Engineer: An alanine in one of the target's helices, with an asparagine in the loop just beyond, sits right under the nanobody's CDR2. The target is the Na+-translocating membrane potential-generating system MpsC domain-containing protein from Stanieria, possibly just one domain of it.

Target sequence: MSNQSINKKALEDILSPKIKSIYKNQLKHQLDNISYYLFERTLIVILEGTVTAPEKILNNHQKICLAKQVRKVIDNAIQPQIRSIIEEAMNVKVIDFLCDTTLESNCTSAIVIFERQKPLNSSI

Starting nanobody: QVQLQESGGGLVQAGGSLRLSCAASGRLSSRYAMAWFRQTPGKEREFVAAIYLSNSRTLYADSVKGRLTISRGNAKNTVSLQMNVLKPDDTAVYYCAAIIFGSDRGPDYWGQGTQVTVSS

This is the structural model for those sequences.
């Protein structure tokens, strides 16, 4: 069993319930799926099903600009909480957090960059 | 090279308690966490709890919140998992691990596992 497979599963078990809880408690909204991809100092998080029913109503009634404004407010309110959950679970500092939502795909994508850590000391 | 050895598994009635221990031989960088995972037949291993060696911060899977407690032992490089109010669903092989969460930098270490069986 590979090192990446185990770490990825552990992050899913720790992170997904906490992230889902944010959407459920604050937006009364259920996410469809959360995917994690980890490489070096980069974690990619893909949240499927993030667009809420009010946003869909706005979009269906030709209020696309308002739907995007609502989305921006939601993302700004939730991003710091997701960042904090990740920093705590991985015990590292996040130096960059890039997040955006596409209403059309109903998907929020985050790219998380971690602070460079000192190498494990393998000398001596 | 680090070797992990679990102890404390066994058979217990529902509602009972068990205390698992894991001792590491050798030296671990403070970047490691010591963790417990569990596995039931036919399912993937699932995370249970972890404690970071650098600051003793603990993490728990939501499924075990409030019933299981991970702590550092008095002996160097020892961790314990106190398991209370056990349910038949807690039946699994419990593995001790030393890993660095979210980073691919460094080898994982695993114990051989200890069976916990909770009878109704």
């Amino acid at each position: 069993m590979s090192n990446q497979s185990i770490n990825k599963k552990a992050l899913e078990d720790i992170l997904s319930p906490k992230i889902k809880s944010i959407y459920k408690n604050q937006l009364k909204h259920q996410l469809d799926n959360i995917s994690y991809y980890l490489f070096e100092r980069t974690l990619i998080v893909i949240l499927e099903g993030t667009v809420t029913a009010p946003e869909k109503i706005l979009n269906n009634h030709q209020k696309i600009c308002l739907a995007k404004q609502v989305r921006k407010v939601i993302d700004n309110a939730i991003q710091p909480q997701i960042r904090s959950i990740i920093e705590e679970a991985m015990n590292v500092k996040v130096i960059d957090f890039l997040c955006d939502t596409t209403l059309e795909s109903n998907c929020t994508s985050a790219i998380v960059i971690f602070e460079r850590q000192k190498p494990l000391n393998s000398s001596i | 090279q680090v070797q992990l050895q679990e102890s404390g598994g066994g058979l217990v009635q529902a509602g009972g308690s068990l205390r698992l221990s894991c001792a590491a031989s050798g030296r671990l960088s403070s970047r490691y966490a010591m963790a417990w995972f569990r596995q039931t037949p036919g399912k993937e291993r699932e995370f249970v709890a972890a404690i970071y060696l650098s600051n003793s911060r603990t993490l728990y899977a939501d499924s075990v919140k409030g019933r299981l407690t991970i702590s550092r032992g008095n002996a160097k490089n020892t961790v314990s998992l106190q398991m209370n109010v056990l349910k038949p669903d807690d039946t699994a092989v419990y593995y001790c691990a030393a890993i660095i969460f979210g980073s691919d930098r460094g080898p994982d270490y695993w114990g051989q596992g200890t069976q916990v069986t909770v009878s109704s």

Analyst: Those are the target's A89 and N91. Numbering runs sequentially along each chain, with no antibody scheme. Every structure and binding outcome here is a computational estimate, and none has been measured.

Engineer: Does Y52R, in CDR2, improve binding?

Analyst: No, the prediction is a large regression. Y52 lies against the target's A89 and N91 and hydrogen-bonds to the A89 backbone. With arginine, the binder has no reliable placement. A flexible, charged chain probably cannot replace the ring's flat surface.

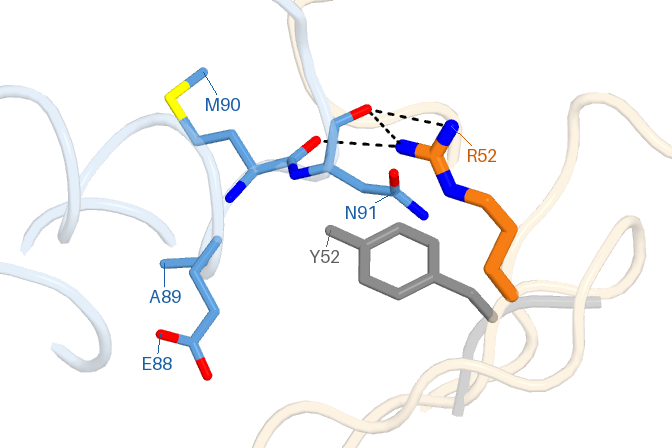
Y52R beside target E88, A89, M90 and N91, with the old side chain gray, the new one orange and target residues blue. Each close-up shows one of several predicted models, with close polar atoms joined by dashes; the text goes by what most predictions agree on, which may be fewer bonds.

Engineer: Is R57Y, also in CDR2, an improvement or a regression?

Analyst: A large predicted regression. R57 rests on the target's E88 and hydrogen-bonds to its backbone, while the tyrosine variant's docking is uncertain. Arginine's reach and hydrogen-bond donors may suit this acidic helix end.

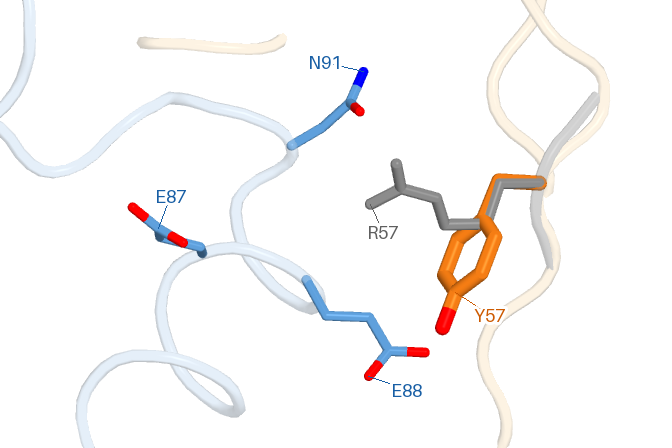
R57Y laid onto the earlier pose, near target E87, E88 and N91.

Engineer: How would you classify R31L, in CDR1?

Analyst: Strongly affinity-reducing, by prediction. R31 lies along the target's Q117 and L120, hydrogen-bonding to Q117 and the K118 backbone. Leucine's side chain cannot make those bonds, which may be why no dependable complex emerges.

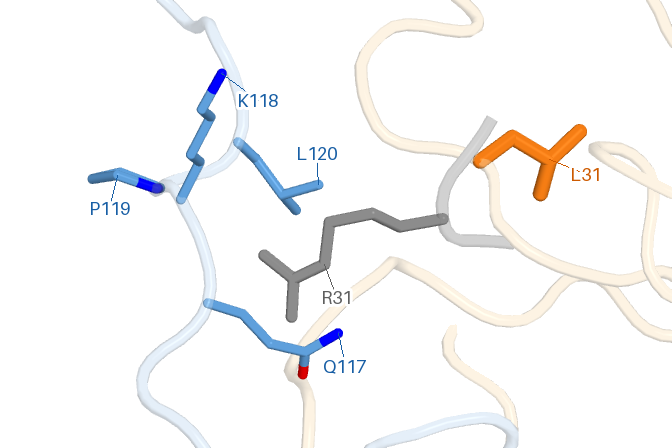
R31L laid onto the earlier pose, near target Q117, K118, P119 and L120.

Engineer: Which way does affinity move with Y52P+D104G?

Analyst: Sharply downward in the model, leaving the pose unresolved. Proline removes the ring that covers the target's A89 and N91, and glycine removes a CDR3 side chain that only grazes its N3 and N7. I suspect the lost tyrosine, but the pair doesn't isolate it.

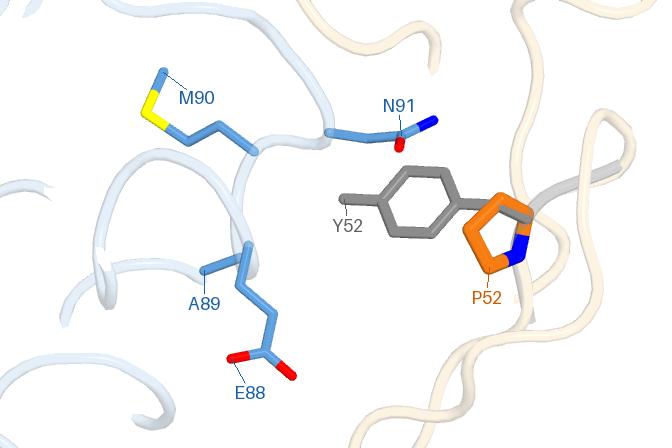
Y52P laid onto the earlier pose, near target E88, A89, M90 and N91.

Engineer: Does D108N retain, exceed or fall short of the starting design's binding?

Analyst: It is predicted to fall short. D108, in CDR3, touches the target's N3. Asparagine keeps the size and drops the charge, yet the pose becomes uncertain. That contact doesn't explain the loss.

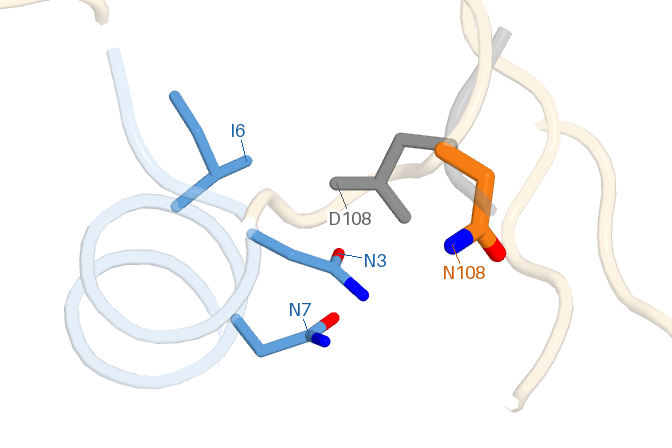
D108N laid onto the earlier pose, near target N3, I6 and N7.

Engineer: What's the verdict on R57Y+L59M?

Analyst: Unfavorable, with weaker predicted binding. The binder docks differently. CDR2 leaves the target's E88 and A89: Y57 meets A10, D13 and I14, hydrogen-bonding to D13, while M59 meets I6 and K9. These contacts belong to another arrangement and apparently don't repay what is lost.

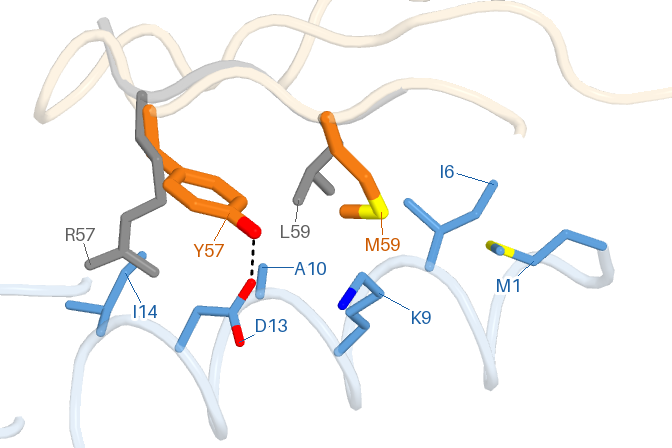
R57Y+L59M with the old binder laid onto the new pose, near target M1, I6, K9, A10, D13 and I14.

Engineer: Is D104R an improvement?

Analyst: No, it is a modelled regression, without a trustworthy pose. D104 only brushes the target's N3 and N7, so lost contacts explain little. The reversed charge or extra bulk may disturb CDR3.

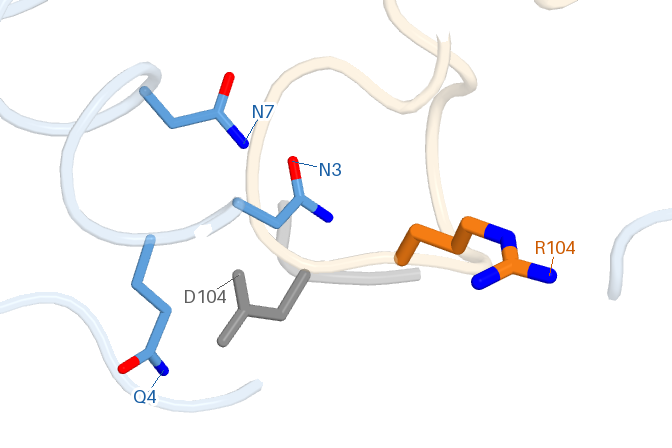
D104R laid onto the earlier pose, near target N3, Q4 and N7.

Engineer: Improvement or regression for R31S+R57Y?

Analyst: A severe regression is predicted, and the docking is unclear. The binder gives up the arginines that bond to the target's Q117–K118 loop and E88 backbone. R57Y already does badly alone, so this says little about serine itself.

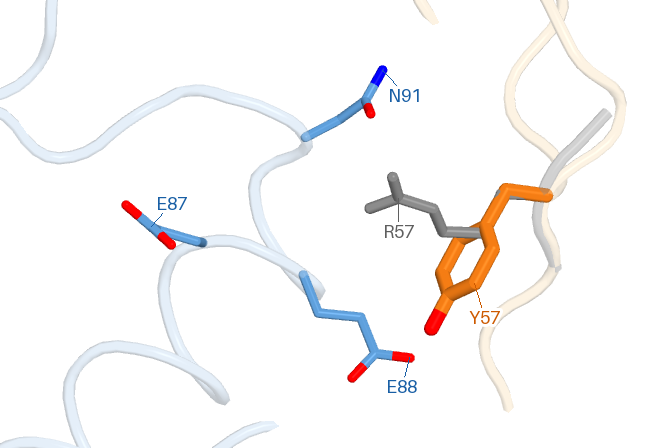
R57Y from the paired edit, laid onto the earlier pose near target E87, E88 and N91.

Engineer: Where do you class D104N+R105E, both in CDR3?

Analyst: As heavily affinity-reducing in the prediction, with no settled pose. R105 forms a salt bridge with the target's E40, and glutamate would put like charges together. Repulsion is plausible, though neutralizing D104, near the target's N3 and N7, could contribute.

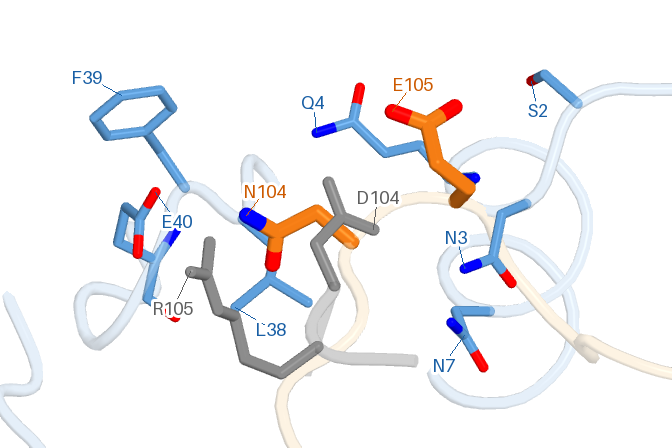
D104N+R105E laid onto the earlier pose, near target S2, N3, Q4, N7, L38, F39 and E40.

Engineer: Where does R57W+G102D take affinity?

Analyst: Far downward, as computed, and the binder's placement is doubtful. Tryptophan replaces the arginine bonded to the target's E88 backbone. G102, in CDR3, skims its N7, L11, L38 and M90, mostly greasy surroundings for a new charge. Either edit could be responsible.

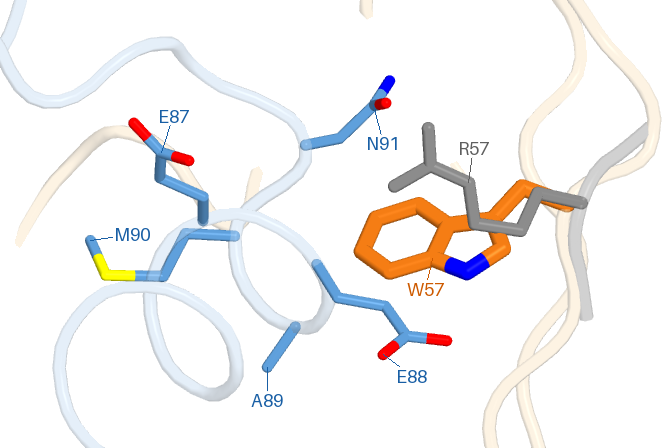
R57W laid onto the earlier pose, near target E87, E88, A89, M90 and N91.

Engineer: How does S103D, in CDR3, measure up to the starting design?

Analyst: It exceeds it in predicted binding and becomes the current lead. S103 has a backbone hydrogen bond to the target's N7, whereas D103 merely grazes L38. The contacts don't account for the gain, though a change in loop shape might.

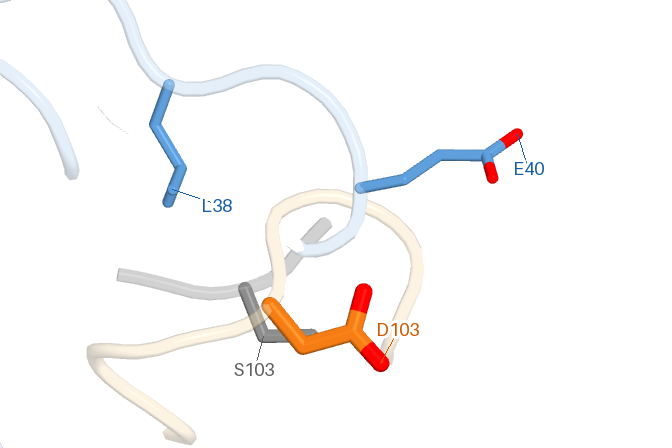
S103D near target L38 and E40.

Engineer: What's the verdict on adding G102V+D108Q?

Analyst: Very favorable: predicted binding improves greatly, and both edits join the current lead. G102 hardly reaches the target's M90 and F114, but valine nestles against both, plausibly filling a hydrophobic hollow. D108 now only skims the target's N3 and N7, while the longer glutamine rests on N3 and hydrogen-bonds to N7.

Elsewhere, the binder's F101 backbone and D104 engage the target's N7, and framework E44 meets its K9, although R105 loses close contact with E40. Neither edit can take sole credit.

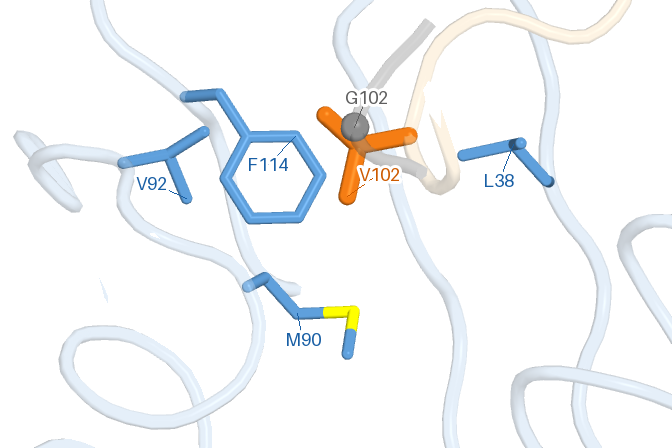
G102V near target L38, M90, V92 and F114.

Engineer: Does R31Y+D104G improve on that?

Analyst: No, a large regression is expected. In the current lead, R31 holds the target's Q117, K118 and L120, and D104 sits against its Q4, N7 and L38. The variant docks another way, with Y31 on the target's T102 and G104 faintly touching its S35 and Y37. Losing either side chain may release the original pose.

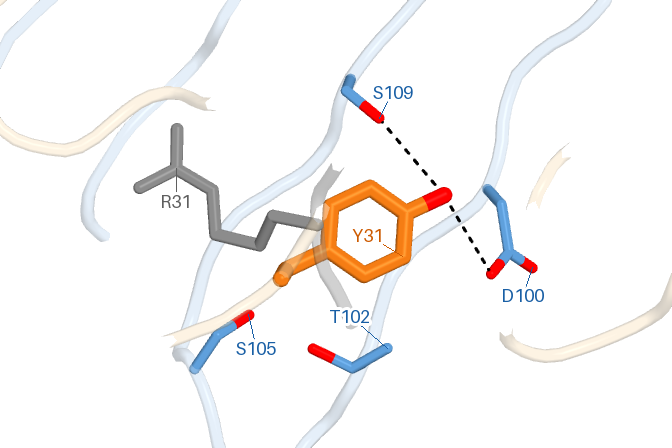
R31Y with the old binder laid onto the new pose, near target D100, T102, S105 and S109.

Engineer: Is S30D+L59V an improvement or a regression over the current lead?

Analyst: A predicted improvement, and both edits carry forward. S30, in CDR1, has no steady partner, whereas D30 forms a salt bridge with the target's K118. The smaller V59 keeps the target's A89 but lets go of I14.

The binder's F101, V102 and R105 gain contact with the target's M90, V92 and E40 respectively, while Y52 loses a hydrogen bond to the M90 backbone. The salt bridge is an appealing explanation, but the edits arrive together.

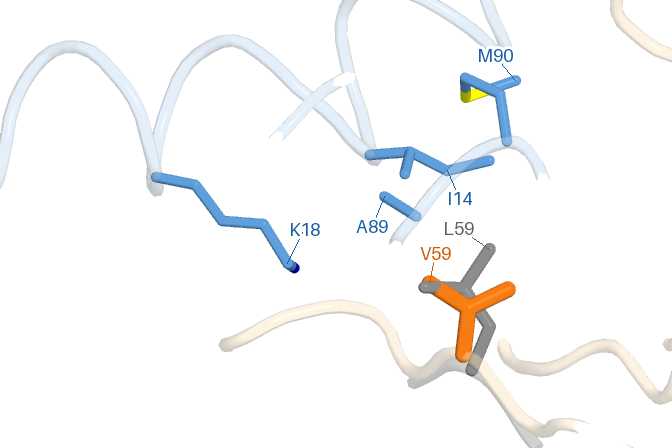
L59V near target I14, K18, A89 and M90.

Engineer: How do you classify R57K+V59P?

Analyst: Affinity-reducing, by prediction, so the current lead stands. R57 is by now only lightly in touch with the target, and lysine gains a salt bridge to its E88. But P59 only brushes the target's I14 and A89, where valine sits firmly on A89.

The binder's R31 and D103 gain hydrogen bonds to the target's Q117 and N7, yet framework D62 loses its salt bridge to K18, and D104 loses its hold on L38. Proline may distort the binder's strand, though neither edit is isolated.

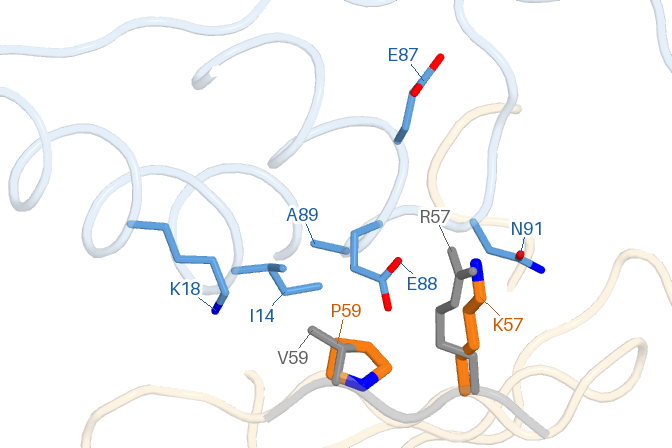
R57K+V59P near target I14, K18, E87, E88, A89 and N91.

Engineer: Which design is best overall?

Analyst: The one carrying S30D+L59V+G102V+S103D+D108Q. Its predicted binding is far better than the start's, and its interface is modelled with confidence.

Final nanobody: QVQLQESGGGLVQAGGSLRLSCAASGRLSDRYAMAWFRQTPGKEREFVAAIYLSNSRTVYADSVKGRLTISRGNAKNTVSLQMNVLKPDDTAVYYCAAIIFVDDRGPQYWGQGTQVTVSS

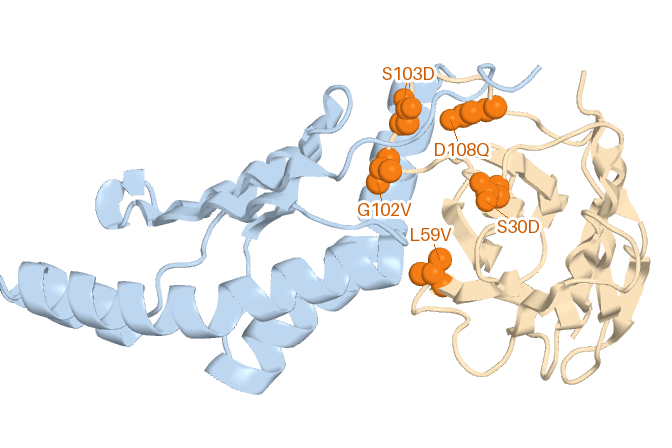
The whole final complex, with the target pale blue, the binder pale orange and the side chains that differ from the start as orange spheres.

Engineer: So what does this target want from a binder?

Analyst: The predictions favor hydrophobic cover ringed by polar contacts. The binder's V102 supplies a compact nonpolar side chain for the target's M90, V92 and F114. Aromatic F101, with framework F37, F47 and W110, covers the helix bearing I6, A10 and I14. Y52 and V59 cover the target's A89, while S54 and N55 hydrogen-bond to its N91.

Around that, the favored design pairs binder D30 with target K118, D62 with K18 and R105 with E40. R31 holds the K118 backbone, and Q108 and the CDR3 backbone bond to the target's N7. D103 is favored for unclear reasons.

The predictions discourage replacing Y52 or R31, aromatics at binder position 57, arginine at 104 and asparagine at 108. Acids at 102 or 105 and proline at 59 are suspect too, though they appear only in paired edits.